# Mutating a minibinder against ribosome-binding factor A

A site that mixes nonpolar, polar and charged groups poses a chemical trade-off: covering its hydrocarbon surface also displaces water from neighbors that then need new partners. Ribosome-binding factor A from Alphaproteobacteria presents such a site, spread over helices, strands and loops. The starting design is a 71-residue minibinder with three helices.

Target sequence: MVMSSNVTKLKLLRELCRDAKKNKKPTLSQRQLRVGELIKKSLSDFLQKDAIHDPELQSISITITQVMLSPDLKKANAYIIPLGGDNTETIVSALNQHSRYIRGKIATSLSLKYIPTIYFREDDSFKYAAKIDTILNKISQELN

Starting binder: SAYAEKLQEGRNKFANFAIKYLSAYAVKKVLKDIEKELEKVLKTGDIMMIEIYKENVEFLEDIIEELERNQ

The predicted pose of the binder on its target:
Amino acid sequence: MVMSSNVTKLKLLRELCRDAKKNKKPTLSQRQLRVGELIKKSLSDFLQKDAIHDPELQSISITITQVMLSPDLKKANAYIIPLGGDNTETIVSALNQHSRYIRGKIATSLSLKYIPTIYFREDDSFKYAAKIDTILNKISQELN
Amino acid sequence: SAYAEKLQEGRNKFANFAIKYLSAYAVKKVLKDIEKELEKVLKTGDIMMIEIYKENVEFLEDIIEELERNQ
């Protein structure tokens, strides 16, 4: 029983813990994921062309890390980081001011029935991952 | 994505710790803290953050269910 309990715990851990190289089971639909990747590629290609003539966006390298769709597919959040430590808040605001123009320009290259409204956001994912780790670590500190 | 890998590594680490040392009750307290944060994030409309917190809620619920089955 004791040795069987240890083997059972190992099997449980492997079933609960996914390999870091495997994609997590998505809570998003396959259509949300596919449309997100299509828009991410189109946005990335468009922004590399430096086609927006805005002084706040000129000569700035912008990386789109993720595009995520709302469940109704009407909204897309495009998450960005600017290279070089630029003022991300200003860049995000400028991108959102041009959002309708950008949407219109990429729409011609997308074979989608409906193009969602695009909202640019700073990619803060590592900051939130750290916050979650803090919550999880609280319990180990309480055992001390 | 890079954030997904980091989050999965954190979850794996917590699962190893929780299975060895924690009761279902203790994990339920952690779940309540995560749910409190999810409520704040839901108000922002930030799809990525909502998704991140929902994934962690489901993860903690799975651990609780398994702990209750084995305890």

All structures and effects here are computed from a model of the complex, and none is measured. Every mutation is in the binder, and each mutant is built on and compared with the reference, the best design up to that point.

## Mutant 1

The predicted effect of lysine 29 to leucine on binding is a reduction. Lys29, in helix 2, has no consistent target contact, and the mutant cannot be placed reliably. The contacts do not explain the loss. The reference stays.

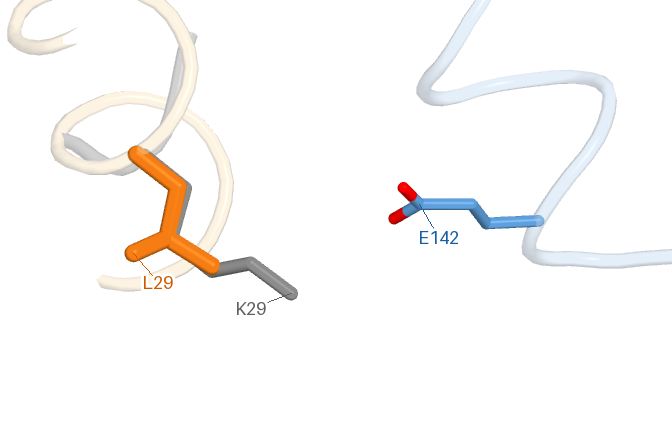
Lysine 29 to leucine, overlaid on the reference pose near target Glu142, with the old side chain gray, the new one orange and the target blue. In every panel, a dashed line is a polar contact in that particular model; only those that persist from model to model count as bonds in the text.

## Mutant 2

With leucine 22 to phenylalanine, the binder is predicted to bind more weakly. Leu22, in the loop after helix 1, rests against target Ile139. A rigid ring may fit poorly there, but the mutant has no dependable pose in which to check. It is dropped.

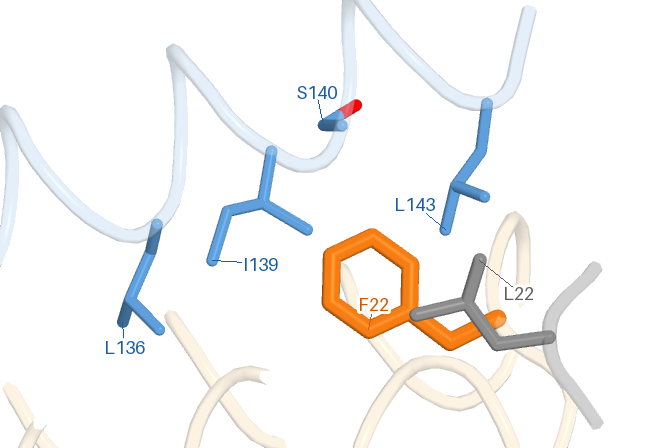
Leucine 22 to phenylalanine, with target Leu136, Ile139, Ser140 and Leu143.

## Mutant 3

With methionine 48 to valine and glutamate 66 to arginine, the modelled grip is far worse. Both sit in helix 3. Met48 lies against target Gln66, Met68 and Tyr79 and hydrogen-bonds to Tyr79 through the backbone, while binder Glu66 touches target Leu12. The mutant's placement is uncertain, and the loss cannot be divided between the shortened side chain and the reversed charge. Neither is kept.

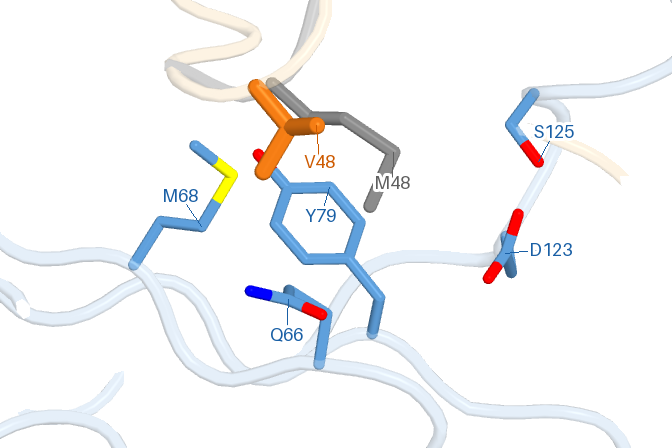
Methionine 48 to valine, overlaid on the reference pose near target Gln66, Met68 and Tyr79.

## Mutant 4

If threonine 44 is changed to histidine, predicted binding falls sharply. Thr44, at the end of helix 2, makes a backbone hydrogen bond to target Arg121. Histidine has the same backbone atoms, so its ring may instead disturb the local shape, though no reliable pose confirms this. Threonine stays.

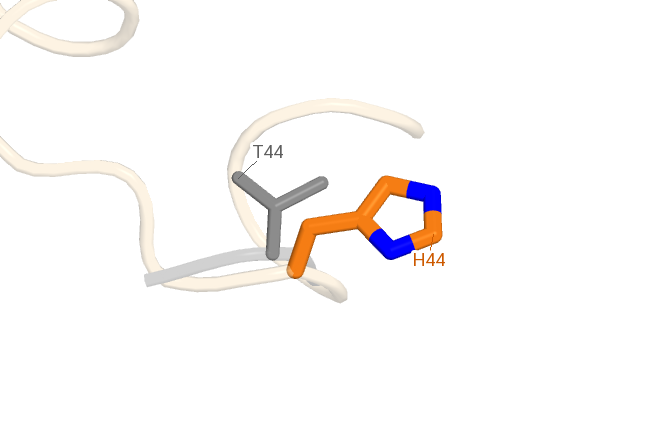
Threonine 44 to histidine, overlaid on the reference pose, with no target residue close enough to draw.

## Mutant 5

Methionine 48 to isoleucine is expected to weaken binding greatly. The model again finds no convincing pose, and this time position 48 alone is responsible. Isoleucine and valine both branch next to the backbone, which suggests that the surface formed by target Gln66, Met68 and Tyr79 needs methionine's long, flexible chain. Met48 stays.

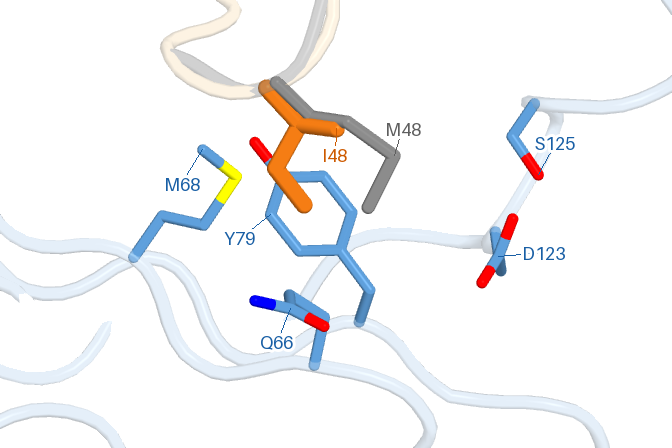
Methionine 48 to isoleucine, overlaid on the reference pose near target Gln66, Met68 and Tyr79.

## Mutant 6

The computed effect of leucine 7 to methionine with isoleucine 47 to valine is a large reduction in binding. Leu7, in helix 1, touches target Ala129. Ile47, opening helix 3, nestles against target Met68, Leu69, Ser70 and Asn77, with backbone hydrogen bonds to Asn77 and Tyr79. Valine may underfill that space, but the pose is unreliable and neither mutation is isolated. Both are dropped.

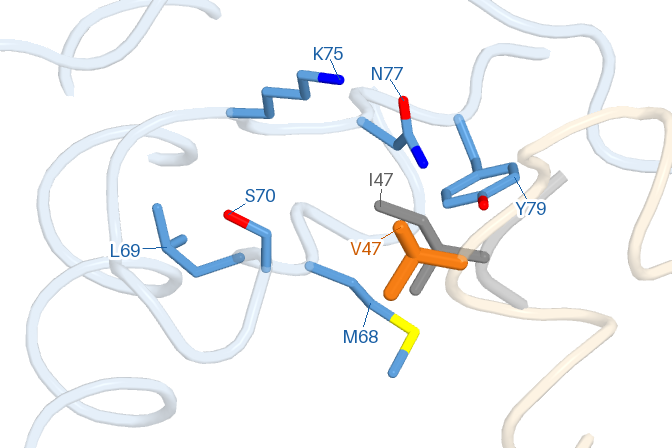
Isoleucine 47 to valine, with target Met68, Leu69, Ser70, Asn77 and Tyr79.

## Mutant 7

With glutamate 39 to aspartate, the binder is predicted to bind more strongly. Neither side chain keeps a target contact from this spot in helix 2, but binder Gly45 gains a backbone hydrogen bond to target Arg121. The effect is presumably indirect, perhaps an adjustment of the following loop. This mutant becomes the reference.

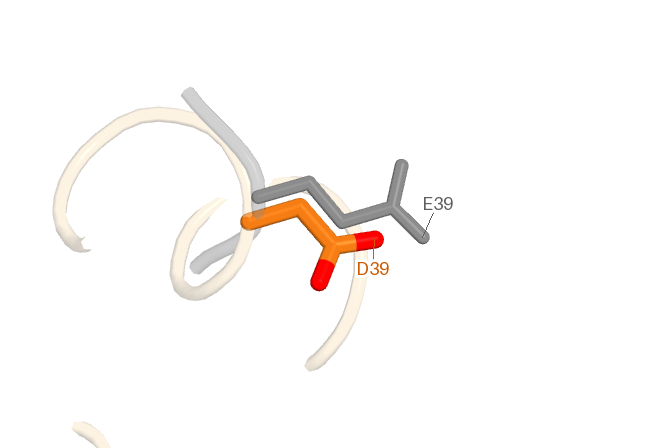
Glutamate 39 to aspartate, with no target residue close enough to draw.

## Mutant 8

With lysine 29 to leucine, now alongside Asp39, the modelled grip is far worse. Lys29 still has no regular partner on the target, and the mutant again lacks a trustworthy pose. An exposed lysine may help the helix stay properly oriented, but the contacts give no answer. Lys29 stays.

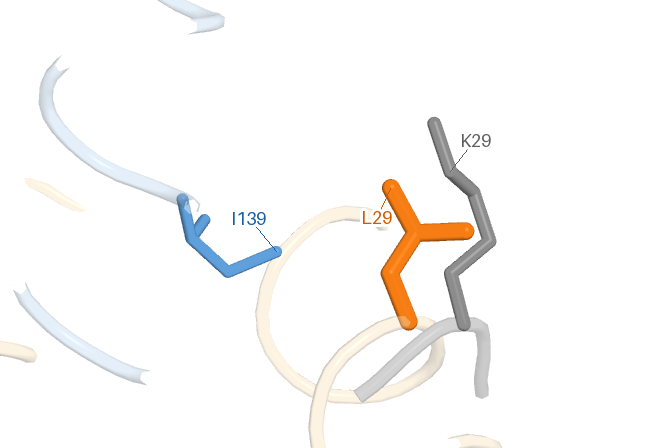
Lysine 29 to leucine, with target Ile139.

## Mutant 9

If aspartate 33 is changed to glutamate, predicted binding rises greatly. Asp33, in helix 2, only grazes target Ile135 and Lys138. Glu33 lies against Ile135 and forms a salt bridge with Lys138, so one extra methylene seems to supply both nonpolar contact and reach.

The pose also shifts. Binder Tyr3 moves from target Ser125 to Met68, binder Lys6 gains target Ser125 and a salt bridge with Asp123, and binder Leu7 leaves target Ala129 and Ile132. These changes may share in the gain. This mutant becomes the reference.

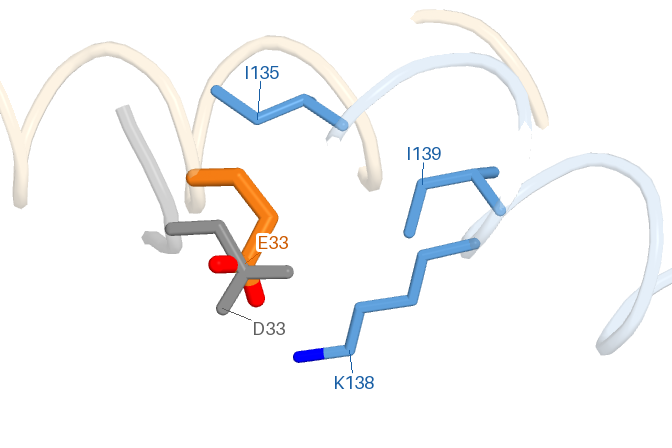
Aspartate 33 to glutamate, with target Ile135, Lys138 and Ile139.

## Mutant 10

Valine 30 to tyrosine with glutamate 33 to lysine is expected to weaken binding greatly. Val30, in helix 2, fits against target Leu136 and Ile139, where tyrosine may be too bulky. Lys33 would replace the salt bridge to target Lys138 with like charges. Either could account for the loss, and no credible pose distinguishes them. Both are dropped.

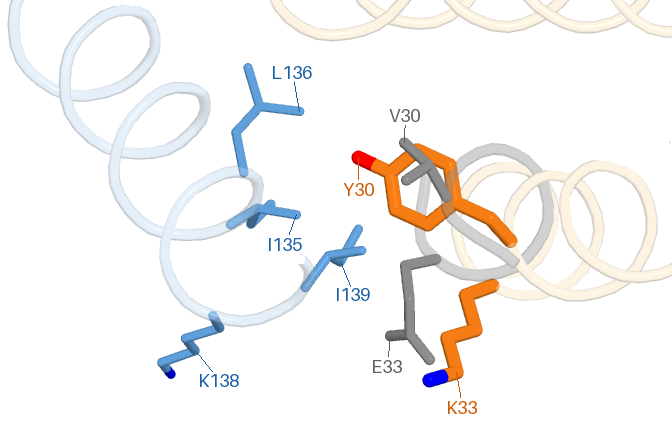
Valine 30 to tyrosine and glutamate 33 to lysine, with target Ile135, Leu136, Lys138 and Ile139.

## Mutant 11

The predicted effect of tyrosine 21 to arginine with isoleucine 47 to leucine is a large reduction in binding. Tyr21, ending helix 1, covers target Ser140 and Leu143 and hydrogen-bonds to Ser140, whereas Arg21 merely brushes Leu143 and Asn144. Leu47 keeps the contacts of Ile47. The pose shifts, and binder Lys6 loses its salt bridge to target Asp123. The contacts point toward position 21, without isolating it. The reference stays.

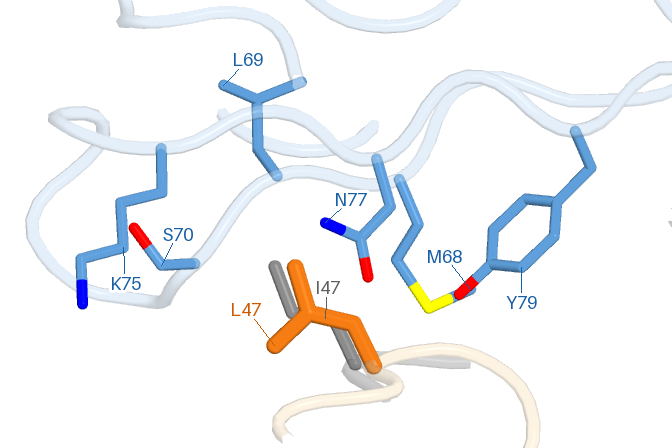
Isoleucine 47 to leucine, with target Met68, Leu69, Ser70, Asn77 and Tyr79.

## Mutant 12

With isoleucine 19 and leucine 22 both changed to lysine, the binder is predicted to bind more strongly. In the current reference, Ile19 of helix 1 meets target Leu10 and Leu13, and Leu22 meets target Asn6 and Leu10. Lys19 retains only Leu10, and Lys22 just skims Asn6.

Elsewhere, binder Glu66 loses target Leu12, but binder Ala2 gains target Thr65 and a backbone hydrogen bond to Gln66, and binder Tyr3 gains target Leu28. Giving up nonpolar contact in one place may let the start of helix 1 settle better. Both lysines pass into the new reference, with neither credited alone.

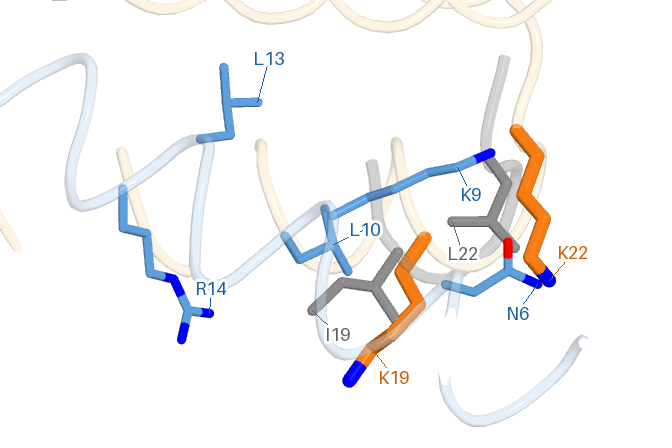
Isoleucine 19 and leucine 22 to lysine, with target Asn6, Lys9, Leu10, Leu13 and Arg14.

## Mutant 13

With isoleucine 63 to tryptophan, the modelled grip is about the same. Ile63, in helix 3, has only a glancing contact with target Leu13, and Trp63 has no persistent one. The larger ring apparently finds nothing to cover. The reference stays.

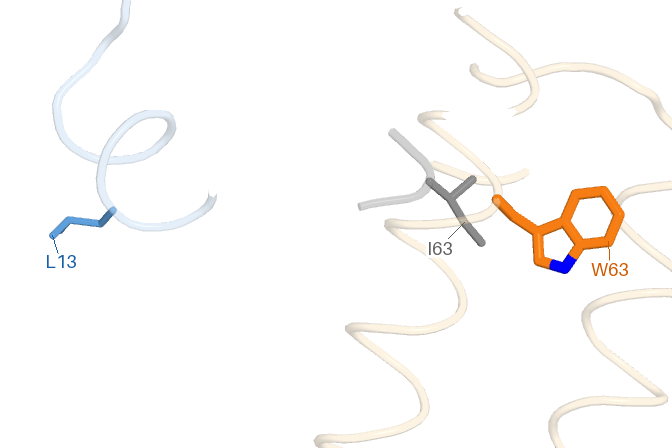
Isoleucine 63 to tryptophan, with target Leu13.

## Mutant 14

If phenylalanine 14 becomes leucine and phenylalanine 59 becomes methionine, predicted binding stays flat. Phe14, in helix 1, lies on target Ile132 and Leu136, which Leu14 scarcely reaches. Phe59, in helix 3, touches target Cys17, which Met59 loses. Binder Lys13 gains target Ala129, while binder Lys6 leaves target Ser125 and Tyr128. Neither ring appears essential, but the mutant is not adopted.

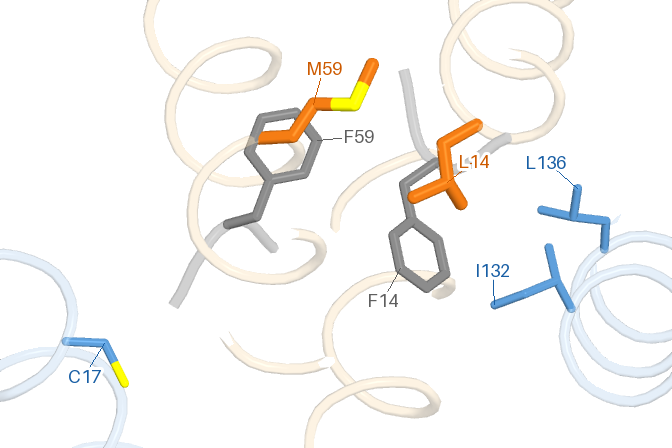
Phenylalanine 14 to leucine and phenylalanine 59 to methionine, with target Cys17, Ile132 and Leu136.

## Mutant 15

Alanine 24 to proline is expected to leave binding essentially unchanged. Neither residue holds a target contact. Proline is probably tolerated because it sits at the start of helix 2, where its missing amide hydrogen costs little. Ala24 stays.

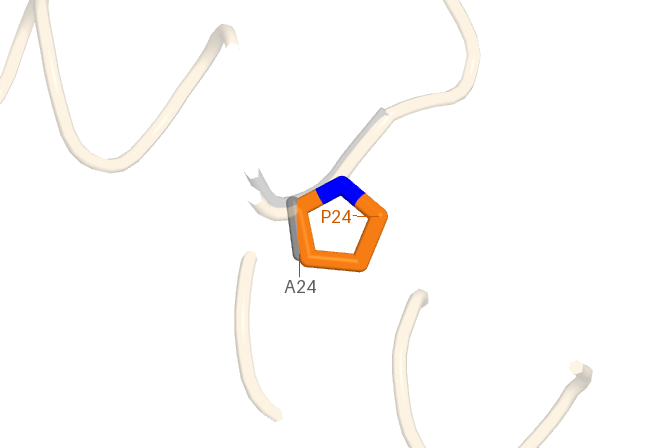
Alanine 24 to proline, with no target residue close enough to draw.

## Mutant 16

The computed effect of tyrosine 3 to threonine on binding is neutral. Tyr3, early in helix 1, lies against target Leu28, Gln66 and Met68. Thr3 gives up that packing, keeps the backbone hydrogen bond to Gln66 and adds another hydrogen bond to it. Binder Ala2 loses target Thr65, and binder Glu55 loses its hydrogen bond to target Thr27. The new polar contact may offset these losses. Tyr3 stays.

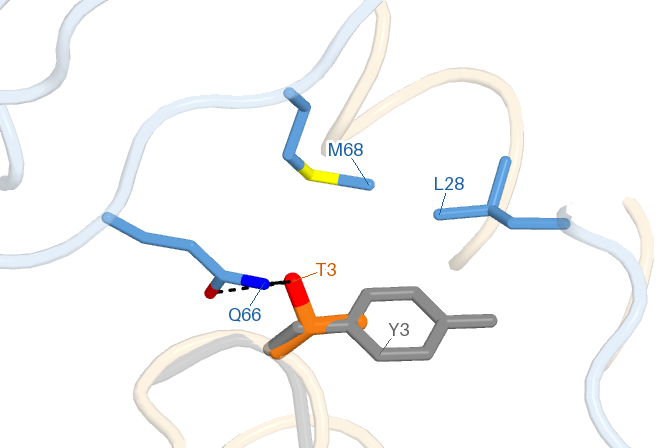
Tyrosine 3 to threonine, with target Leu28, Gln66 and Met68.

## Mutant 17

With glutamate 37 to phenylalanine, the binder is predicted to bind about as strongly as the reference. Glu37, in helix 2, both touches target Lys131 and forms a salt bridge with it; Phe37 keeps only the packing. Binder Tyr53 gains target Ile132 and binder Glu58 pairs with target Lys24, but binder Lys36 approaches the like-charged target Lys138. The changes seem to cancel, and Glu37 stays.

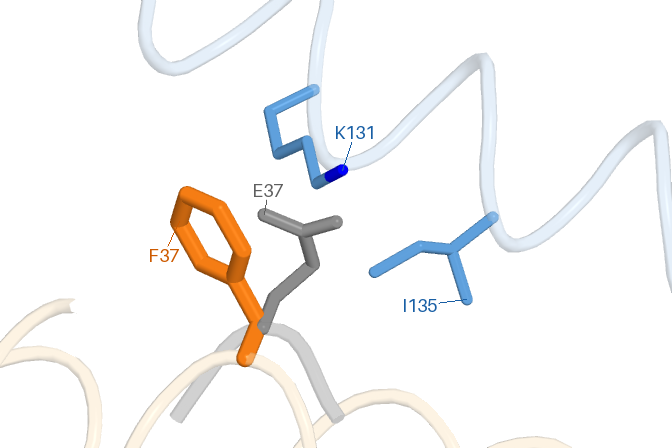
Glutamate 37 to phenylalanine, with target Lys131 and Ile135.

## Mutant 18

With alanine 26 to methionine, the modelled grip is about the same. Ala26, in helix 2, touches target Leu143, and Met26 reaches Ile139 as well. Binder Lys29, which in this reference lies against target Glu142, loses that contact, possibly cancelling the benefit. Ala26 stays.

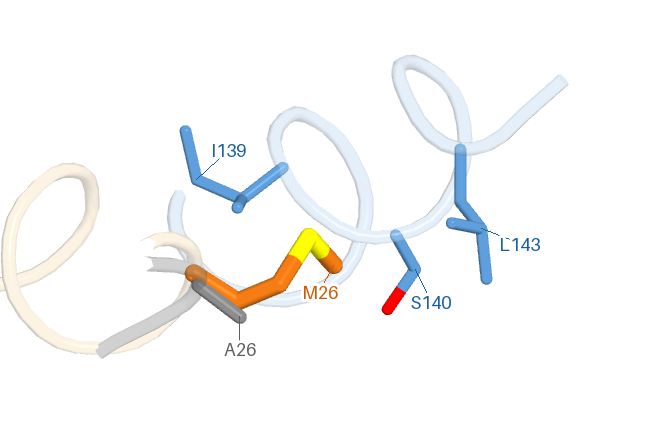
Alanine 26 to methionine, with the old binder overlaid on the new pose near target Ile139, Ser140 and Leu143.

## Mutant 19

If phenylalanine 14 is changed to tyrosine, predicted binding stays flat. Tyr14 keeps target Ile132 but loses Leu136, and binder Lys6 leaves target Ser125. As with leucine here, contact with Leu136 seems dispensable. Phe14 stays.

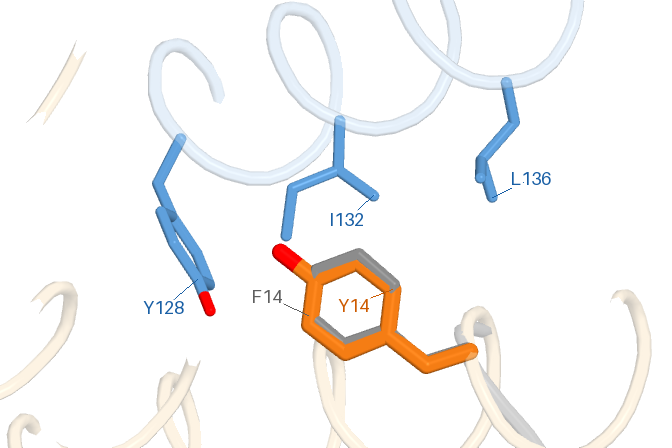
Phenylalanine 14 to tyrosine, with the old binder overlaid on the new pose near target Tyr128, Ile132 and Leu136.

## The final design

The best design is mutant 12, which carries glutamate 39 to aspartate, aspartate 33 to glutamate, isoleucine 19 to lysine and leucine 22 to lysine. It is predicted to bind far better than the starting design, with a confidently modelled interface.

Final binder: SAYAEKLQEGRNKFANFAKKYKSAYAVKKVLKEIEKELDKVLKTGDIMMIEIYKENVEFLEDIIEELERNQ

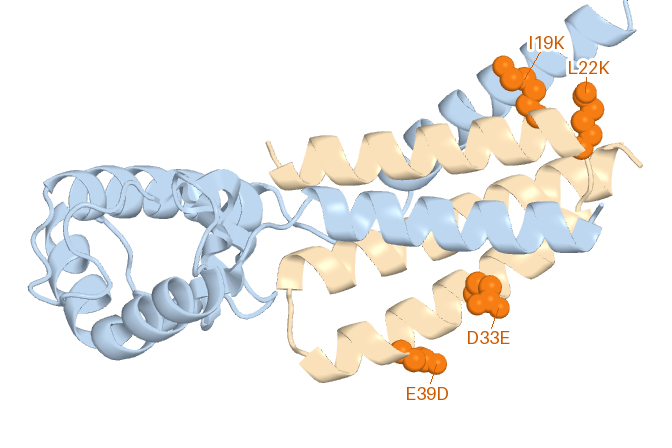
The final complex, with the target pale blue, the binder pale orange and the side chains that differ from the start as orange spheres.

## What this target wants

At the target's strands, the predictions favor a long, unbranched Met48 on Gln66, Met68 and Tyr79, beside a nonpolar Ile47. Backbone hydrogen bonds from binder residues 44, 45, 47 and 48 tie this region to target Asn77, Tyr79 and Arg121.

Along the target's last helix, they favor nonpolar cover with charge partners at the edges. Binder Phe17 and the compact Val30 cover target Leu136 and Ile139, and binder Tyr21 offers a ring and a hydrogen bond at target Leu143 and Ser140. The clearest gain comes from Glu33, an acid long enough to reach target Lys138. Binder Lys29 pairs with target Glu142, and binder Lys6 with target Asp123. Away from this face, Asp39 and the Lys19–Lys22 pair help, apparently indirectly.

The predictions disfavor isoleucine at binder position 48, histidine at 44, leucine at 29 and phenylalanine at 22. Lysine at 33, tyrosine at 30, arginine at 21 and valine at 47 or 48 are suspect, though tested only in pairs. Positions 3, 14, 24, 26, 37, 59 and 63 tolerate the substitutions tried, and added bulk there brings no predicted gain.